# Reading an antibody interface on a MarR family regulator

The target is a MarR family transcriptional regulator from Velamenicoccus archaeovorus, possibly one domain of it: MSQLMPTIMRGILKRHADEVTSGEITISQYLVMEMLRRKGAMKMTQIALEMGITLPAATGLIDRLHGTKILDRLYDQDDRRVVRIHLTPKGCRLFLQLSRKREKMVKHIFGKISEEERQTYLKILRKIRDVIYEKP

The starting binder is an antibody Fv: VH: QVQLQQSGAELARPGASVKLSCKASGYRYIGVTFNWVKQRTGQGLEWIGEIDVTHDDTYYNEKFKGKATLTADKSSSTAYMQLSSLTSEDSAVYFCTRSDYYYPPYFLYFAYWGQGTLVTVSA VL: QAVVTQESALTTSPGETVTLTCRSSTGAVSEVHLANWVQEKPDHLFTGLIGGRGRRIPGVPARFSGSLIGDKAALTITGAQTEDEAIYFCALLLEDATVFGGGTKLTVL

Predicted starting complex, target first:
């Protein structure tokens, strides 16, 4: 049990890097794009907090994506010192392409198991999620 | 309020080219994206492409690559679409559109529409 | 060749709630597809209603709302009015293109 989960996680991450991001961006950059797509424009401090990384590390990730025009800075109308990060149209289209590749990868992996096995797996995952976020 | 004024109707012969314009009026935020849409009678709407004037990017529906060319002039707030090698299948009304507000959300909104430009291609 | 499918026609009455749907041939519609809703009135008078992630365009009446229902995008008109008689198009950002549905003609009697 203790060896299987790390092995599976490493395998999934490697497939994601090989089949989804394909060297175009890192997995961390993909996760930032996913978060921005889901939550909209965000401050750098919010990105660092949600990613569980330092502010300098978040800045580095963002600077590289900014350099390729995947995201841009949005200044607040009332206070130009307030800066939020958002996906550009280029970034949105790239994320959609990557999301489709991810769906294909997931379907391939889960296409090797029966529908009953998938439903059981989903049920187990939901129970684990609920335990993780349960208040003491 | 953003208003979009398109150029007037075009009558062209097969094989010719036409260039349509779409002028945005009113105050605009940084970051402007225009989309072009084709409407043939009984055919519904077809998306032609997008030009992101802020980041100098264009994206085309594969069906319209080689047919349509999107450009823009930031100083005049005008987007252009050139249609080349015209055939009778290019006879349609063409619309320009853009998002309501650029910051945030600019998630490919078709908020404001021009009045349309009729293009007629006849022998 | 992705196809976006809408009801061809729907009929409702003033004050009723009506829901228009938008389905993709490529699979379930989710928030990444940026479903947009557009109203067409005579003559070629197009008005944006709903932007990506169900956001109402400023100035659009509150009776219009966008959502995801099951595998489809949906436009709901809560308390339809006679002036809502129009053709409604949805647009989805799919793999390589934005694709419009065929439009739904809404009649309000």
């Amino acid at each position: 049990m203790s060896q299987l989960m790390p092995t599976i996680m490493r395998g999934i991450l490697k497939r994601h890097a090989d089949e989804v991001t394909s060297g175009e961006i890192t997995i961390s950059q993909y996760l930032v794009m996913e978060m921005l797509r889901r939550k909209g424009a965000m401050k750098m401090t919010q990105i660092a907090l949600e990613m569980g990384i330092t502010l300098p590390a978040a800045t580095g990730l963002i600077d590289r994506l900014h350099g390729t025009k995947i995201l841009d800075r949005l200044y607040d109308q009332d206070d130009r010192r307030v800066v939020r990060i958002h996906l550009t149209p280029k970034g949105c289209r790239l994320f959609l392409q990557l999301s489709r590749k991810r769906e294909k990868m997931v379907k391939h992996i889960f296409g090797k198991i029966s529908e009953e096995e998938r439903q059981t797996y989903l049920k187990i995952l939901r129970k684990i999620r609920d335990v993780i976020y349960e208040k003491p | 309020q953003v208003q979009l004024q398109q150029s007037g109707a075009e009558l062209a012969r097969p094989g010719a080219s036409v260039k349509l314009s779409c002028k945005a009026s009113g105050y605009r935020y940084i970051g402007v994206t225009f989309n072009w849409v084709k409407q043939r009678t009984g055919q519904g709407l077809e998306w032609i492409g997008e030009i992101d004037v802020t980041h100098d990017d264009t994206y085309y529906n594969e069906k319209f690559k080689g047919k349509a060319t999107l450009t823009a002039d930031k100083s005049s707030s005008t987007a252009y679409m050139q249609l080349s090698s015209l055939t009778s299948e290019d006879s349609a009304v063409y619309f320009c559109t853009r998002s309501d507000y650029y910051y945030p959300p600019y998630f490919l909104y078709f908020a404001y529409w021009g009045q349309g430009t009729l293009v007629t291609v006849s022998a | 060749q992705a196809v976006v499918t809408q009801e061809s026609a729907l009929t409702t009455s003033p004050g009723e709630t009506v829901t228009l749907t938008c389905r993709s041939s490529t699979g379930a519609v989710s928030e990444v597809h940026l479903a947009n809703w557009v109203q067409e009135k005579p003559d070629h008078l197009f008005t944006g209603l709903i932007g990506g992630r169900g956001r109402r365009i400023p100035g659009v009446p509150a009776r219009f709302s966008g959502s995801l229902i099951g595998d489809k995008a949906a436009l709901t008109i809560t308390g339809a009015q006679t002036e809502d008689e129009a053709i409604y198009f949805c647009a989805l950002l799919l793999e390589d293109a934005t694709v419009f549905g065929g439009g739904t003609k809404l009649t309000v009697l």

The site spans helical residues, including R37, R38 and much of P89 to R100, strand residues L71 to Y75, R84, H86 and L87, and loop residues such as G40, A41, K69, Q77 and T88.

Binder residues are marked HC (heavy chain) or LC (light chain), and unmarked residues are the target's. Numbering is sequential along each chain. All structures and binding effects here are computed, not measured. Each candidate is made from the best design so far, the incumbent, and compared with it.

## 1. HC D52->Y

How does HC D52->Y, in CDR-H2, change affinity for the target? It is predicted to raise it greatly.

The starting design has no reliable pose. With tyrosine, the binder settles: HC Y52 hydrogen-bonds to D72 and H86 and packs against H86, T88 and P89. A ring tipped with a hydroxyl plausibly suits this partly polar patch, where aspartate would bring a negative charge toward D72. This candidate becomes the incumbent.

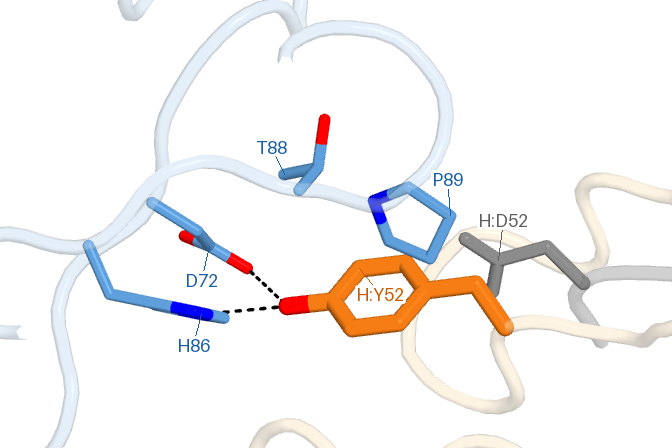
HC D52->Y beside D72, H86, T88 and P89, with the old side chain gray, the new one orange and target residues blue. Each close-up shows one of several predicted models, with close polar atoms joined by dashes; the text goes by what most predictions agree on, which may be fewer bonds.

## 2. HC H55->L

Where should HC H55->L, also in CDR-H2, rank against the incumbent? Above it in predicted binding.

Histidine lies against K69 and D72 and hydrogen-bonds to D72. Leucine keeps the packing and trades that bond for a backbone hydrogen bond to K69. Nearby, HC E50 gains packing on P89, HC Y52 on D72 and HC D57 on K69, suggesting that the whole loop sits more snugly. The leucine is carried forward.

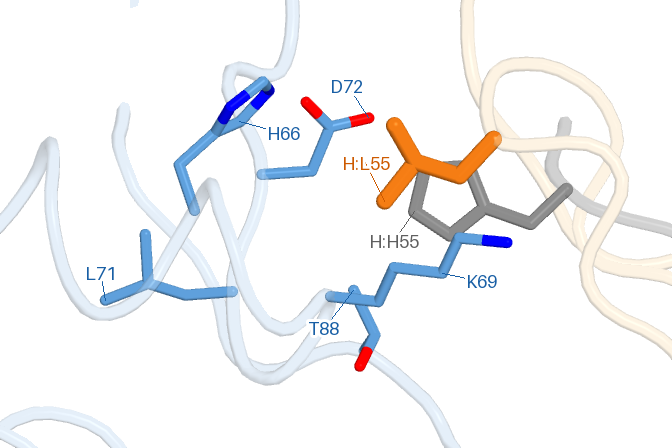
HC H55->L with H66, K69, L71, D72 and T88.

## 3. LC V32->Y

Is LC V32->Y, in CDR-L1, predicted to strengthen or weaken binding? Neither; it stays about the same.

Valine rests on F95 and L96. The longer tyrosine keeps F95 and reaches R37 and S99 but leaves L96, while HC W47, LC L94 and LC T98 pick up R93. The added contacts bring no evident benefit, so valine stays.

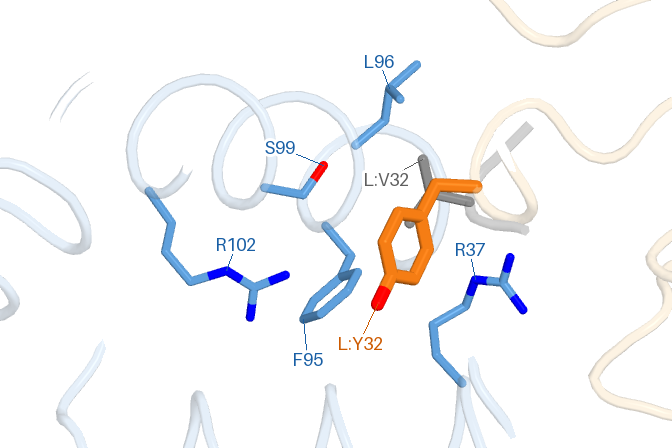
LC V32->Y with R37, F95, L96, S99 and R102.

## 4. HC Y103->P and HC P105->Y

What do HC Y103->P and HC P105->Y, both in CDR-H3, do to affinity? They are predicted to leave it unchanged.

Neither residue at HC 103 holds a steady contact. At HC 105, proline's packing on G40 gives way to a backbone-to-backbone hydrogen bond with A41, possibly an even trade. Neither substitution is kept.

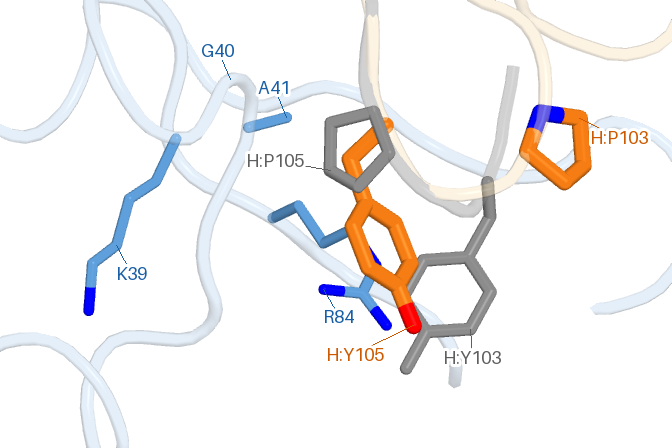
HC Y103->P and HC P105->Y with K39, G40, A41 and R84.

## 5. HC D57->E and HC Y101->H

How should HC D57->E in CDR-H2, paired with HC Y101->H in CDR-H3, be ranked? Level with the incumbent in predicted binding.

The longer glutamate keeps aspartate's packing on K69 and adds a salt bridge. Histidine, however, loses tyrosine's packing on L74 and H86. These effects may cancel, or both may be small. The incumbent stands.

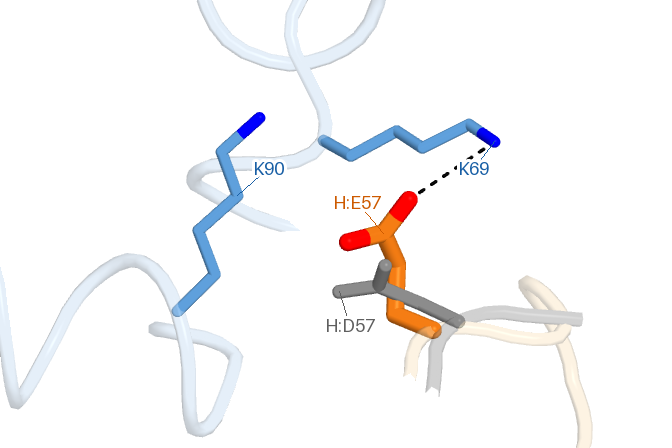
HC D57->E with K69 and K90.

## 6. LC R53->I

Should LC R53->I, in CDR-L2, tighten or loosen binding? Neither, by the prediction.

Arginine lies against R38 and hydrogen-bonds to its backbone, whereas isoleucine has no lasting contact. Perhaps the bond is worth little when it puts a positive charge beside a basic stretch of the target. Arginine remains.

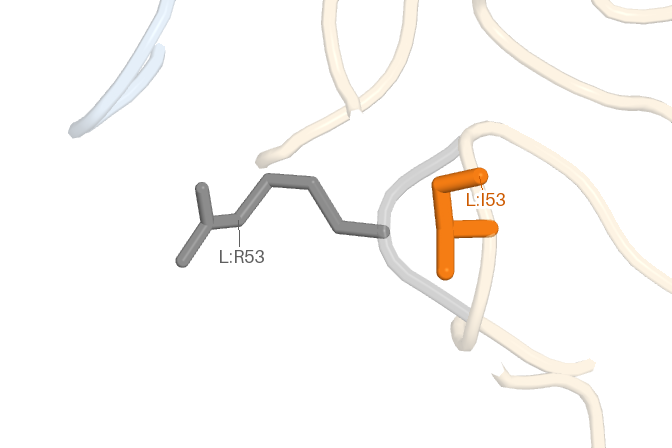
LC R53->I, with the old binder laid onto the new pose and no target residue near enough to draw.

## 7. HC Y29->F

How does HC Y29->F, in CDR-H1, affect affinity? The computed affinity hardly moves.

Tyrosine only grazes Q77, and without the hydroxyl even that touch fades. HC R28 gains packing on Q77 and HC Y106 on G40. The hydroxyl appears dispensable, but the substitution is not adopted.

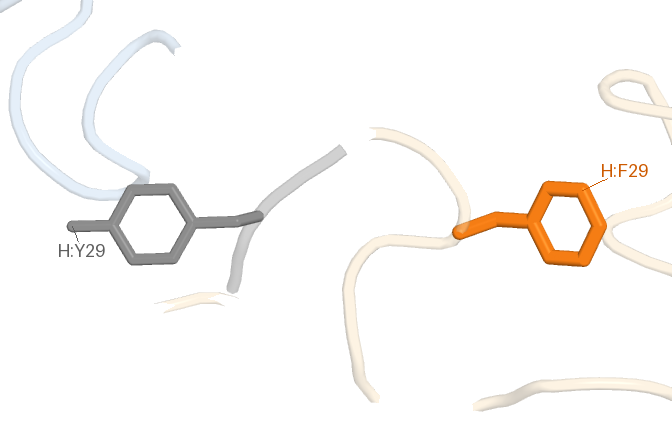
HC Y29->F, with the old binder overlaid on the new pose and no target residue close enough to show.

## 8. HC Y27->R and HC D57->I

Where does a candidate with HC Y27->R in CDR-H1 and HC D57->I in CDR-H2 belong? Alongside the incumbent in predicted binding.

Arginine gives up tyrosine's packing on Q77, while isoleucine keeps K69 and adds T88. LC L94 and LC T98 gain hydrogen bonds to R93, and HC E50 leaves P89. HC 57 seems not to need a charge to lie against K69. Neither substitution goes forward.

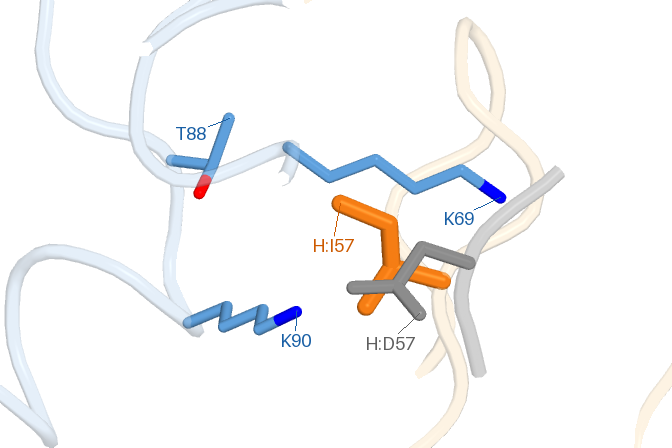
HC D57->I with K69, T88 and K90.

## 9. LC L34->V

Is LC L34->V, in CDR-L1, expected to help or hurt binding? Neither; the prediction is about the same.

Leucine packs against C92, but the shorter valine merely brushes R37. That hydrophobic contact apparently contributes little. The incumbent is unchanged.

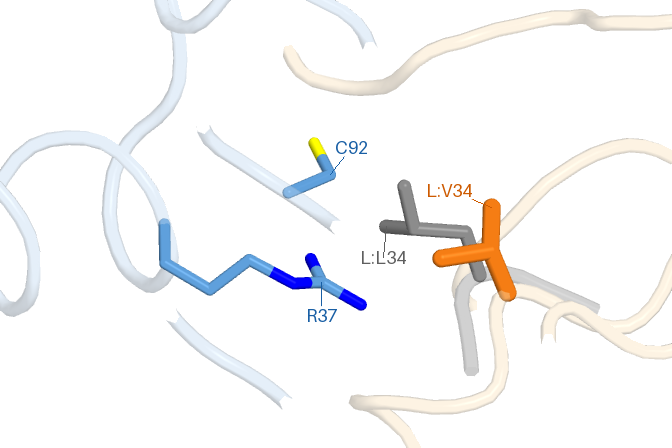
LC L34->V with R37 and C92.

## 10. HC L55->S and HC D56->S

How do HC L55->S and HC D56->S, neighbors in CDR-H2, change affinity? They are predicted to lower it.

Leucine's packing on K69 and D72 and its backbone bond disappear, as does aspartate's faint touch on K69. Neither serine holds the target. HC D57 gains a salt bridge with K69, but HC E50 leaves P89 and LC L34 leaves C92. Lost bulk at HC 55 is a plausible cause, though the pair cannot be separated. Both are discarded.

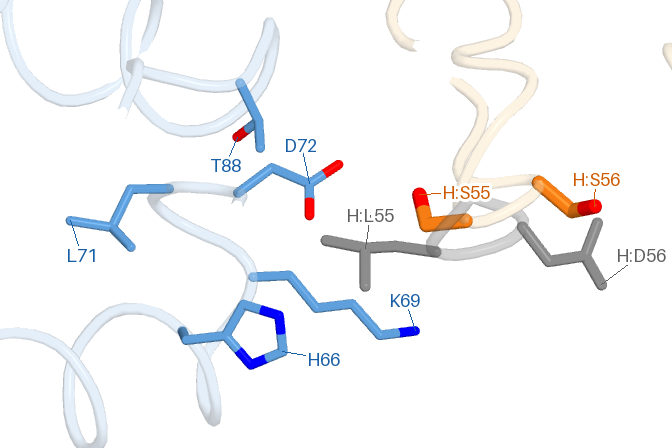
HC L55->S and HC D56->S with H66, K69, L71, D72 and T88.

## 11. HC T54->S and HC P105->Y

How should HC T54->S in CDR-H2, together with HC P105->Y in CDR-H3, be ranked? Above the incumbent in predicted binding.

Threonine scarcely reaches D72, while serine hydrogen-bonds to it, perhaps because its hydroxyl turns more freely without the methyl group. HC 105 again swaps G40 for the backbone bond with A41, and now also packs on R84. That tyrosine brought no net gain in candidate 4, but it had a different partner, so the credit remains open. Both substitutions are carried forward.

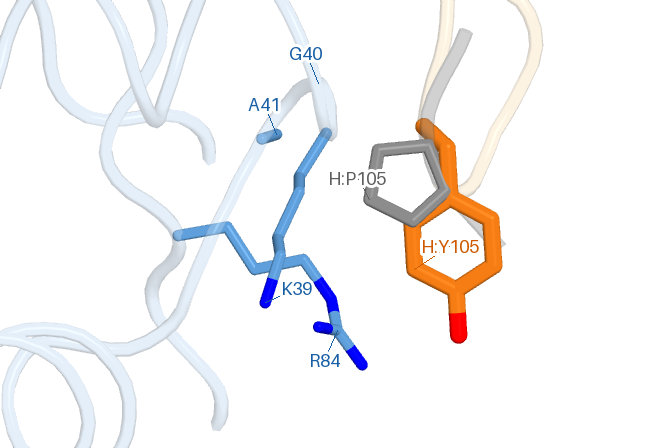
HC P105->Y with K39, G40, A41 and R84.

## 12. HC Y52->E and LC L93->V

Are HC Y52->E in CDR-H2 and LC L93->V in CDR-L3 predicted to strengthen or weaken binding? To weaken it greatly.

In the incumbent, tyrosine hydrogen-bonds to D72 and H86 and packs on them and on T88 and P89, while leucine rests on C92. The candidate has no dependable pose at all. An acid at HC 52 recalls the starting design and may be repelled by D72, although the valine could also contribute. The incumbent stays.

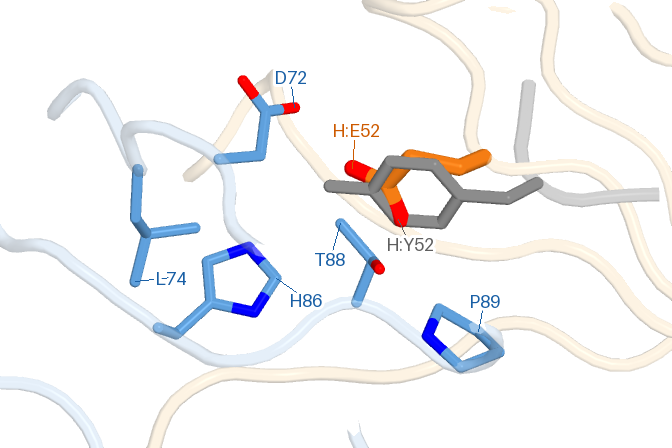
HC Y52->E with D72, L74, H86, T88 and P89.

## 13. HC G31->Y and LC L34->Y

What happens to affinity with HC G31->Y in CDR-H1 and LC L34->Y in CDR-L1? It is predicted to rise.

Glycine hardly meets L74. HC Y31 packs against it and hydrogen-bonds to the R73 backbone, plausibly filling vacant space along the strand. LC Y34 rests on C92, as leucine did. HC Y27 gains packing on Q77 and HC Y103 on R84, while HC Y105 loses its bond to A41. The new contacts point toward HC Y31 without isolating it. This candidate becomes the incumbent.

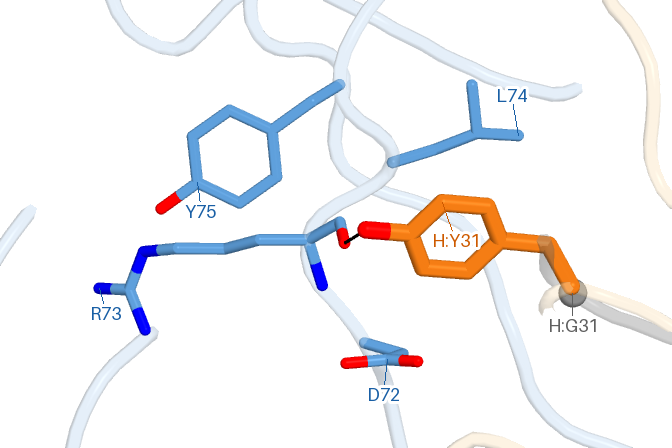
HC G31->Y with D72, R73, L74 and Y75.

## 14. HC Y103->P

Where should HC Y103->P, alone this time, be ranked? Level with the incumbent in predicted binding.

In this background, the CDR-H3 tyrosine packs on R84. Proline meets L74 instead, and HC Y52 loses its packing on H86. Tolerance of such different shapes suggests an undemanding position. Tyrosine is retained.

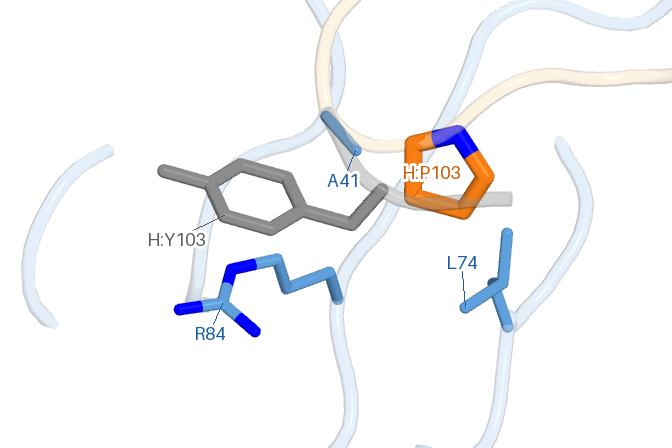
HC Y103->P with A41, L74 and R84.

## 15. HC F107->M and LC L94->Y

Should HC F107->M in CDR-H3 and LC L94->Y in CDR-L3 strengthen or weaken binding? Neither, according to the model.

Phenylalanine skims H86 and L87, whereas flexible methionine packs on P89 and C92. LC 94 exchanges a light touch on L96 for a backbone hydrogen bond to R93, which HC W47 and LC A97 also engage. HC Y31 loses its bond to R73, possibly offsetting these additions. Neither substitution is kept.

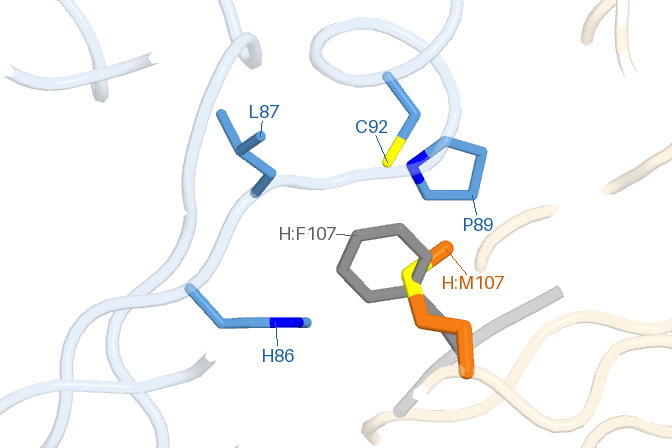
HC F107->M with H86, L87, P89 and C92.

## 16. HC Y31->D and HC S54->T

How do HC Y31->D in CDR-H1 and HC S54->T in CDR-H2 change affinity? They are predicted to lower it sharply.

Aspartate still packs on L74, but loses the R73 bond and puts a negative charge near D72. Threonine gives up serine's hydrogen bond and only grazes D72. HC Y27 also leaves Q77, and HC T33 leaves P89. D72 thus loses a donor and gains a like charge, a likely explanation that cannot apportion the loss. The incumbent holds.

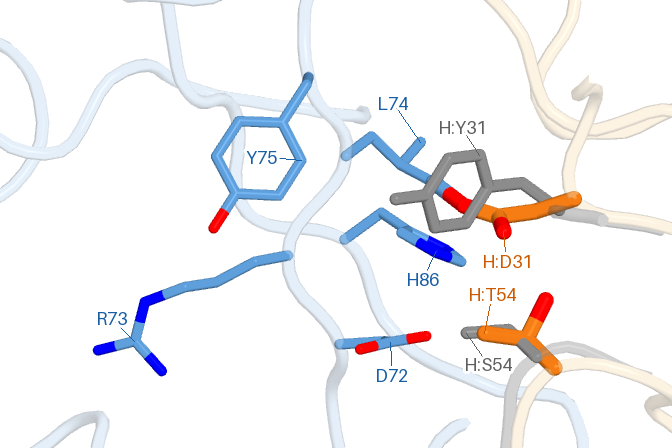
HC Y31->D and HC S54->T with D72, R73, L74, Y75 and H86.

## 17. LC Y34->N

How should LC Y34->N, in CDR-L1, be ranked? About even with the incumbent in predicted binding.

Tyrosine's packing on C92 is replaced by asparagine's hydrogen bond to R37. LC E31 adds a backbone bond to R37, and HC Y106 packs on A41. As in candidate 9, leaving C92 seems to cost little at this position. Tyrosine stays.

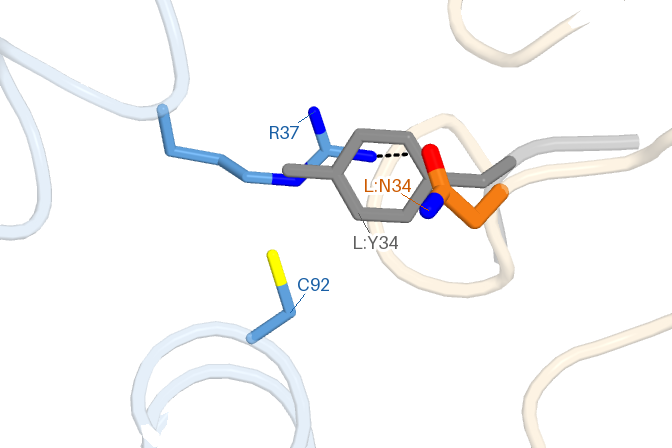
LC Y34->N with R37 and C92.

## What the target wants

The best design overall is candidate 13: VH: QVQLQQSGAELARPGASVKLSCKASGYRYIYVTFNWVKQRTGQGLEWIGEIYVSLDDTYYNEKFKGKATLTADKSSSTAYMQLSSLTSEDSAVYFCTRSDYYYPYYFLYFAYWGQGTLVTVSA VL: QAVVTQESALTTSPGETVTLTCRSSTGAVSEVHYANWVQEKPDHLFTGLIGGRGRRIPGVPARFSGSLIGDKAALTITGAQTEDEAIYFCALLLEDATVFGGGTKLTVL

It carries HC G31->Y, HC D52->Y, HC T54->S, HC H55->L, HC P105->Y and LC L34->Y. It has a confidently modelled interface and is predicted to bind far better than the start.

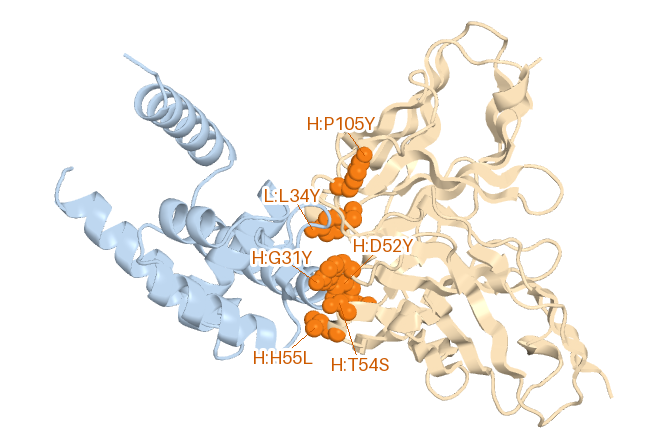
The final complex, with the target pale blue, the binder pale orange and side chains that differ from the start as orange spheres.

The predictions favor an interface built on CDR-H2 and centered on D72. The clearest preferences, each from a single substitution, are tyrosine at HC 52, bridging D72 and H86 while packing on T88 and P89, and leucine at HC 55, lying against K69 and D72. Paired substitutions also support a small hydrogen-bond donor at HC 54 and an aromatic side chain over L74 at HC 31. The case for HC Y105 is less clear, since it holds no steady contact in the final model.

On the helical side, LC V32, LC H33 and LC L93 pack across C92, R93, F95 and L96. Acids appear well placed there: HC E50 pairs with R93, LC E31 with R37 and LC E95 with R100, though none is varied. LC 32, LC 34, LC 53, HC 29, HC 57 and HC 103 appear tolerant of the alternatives tried, and extra contacts to R93 bring no net predicted gain.

The predictions argue against acids near D72, at HC 31 or HC 52, and against shrinking HC 55 and HC 56 together. They favor surrounding D72 with neutral side chains that pack closely or offer it a hydrogen bond.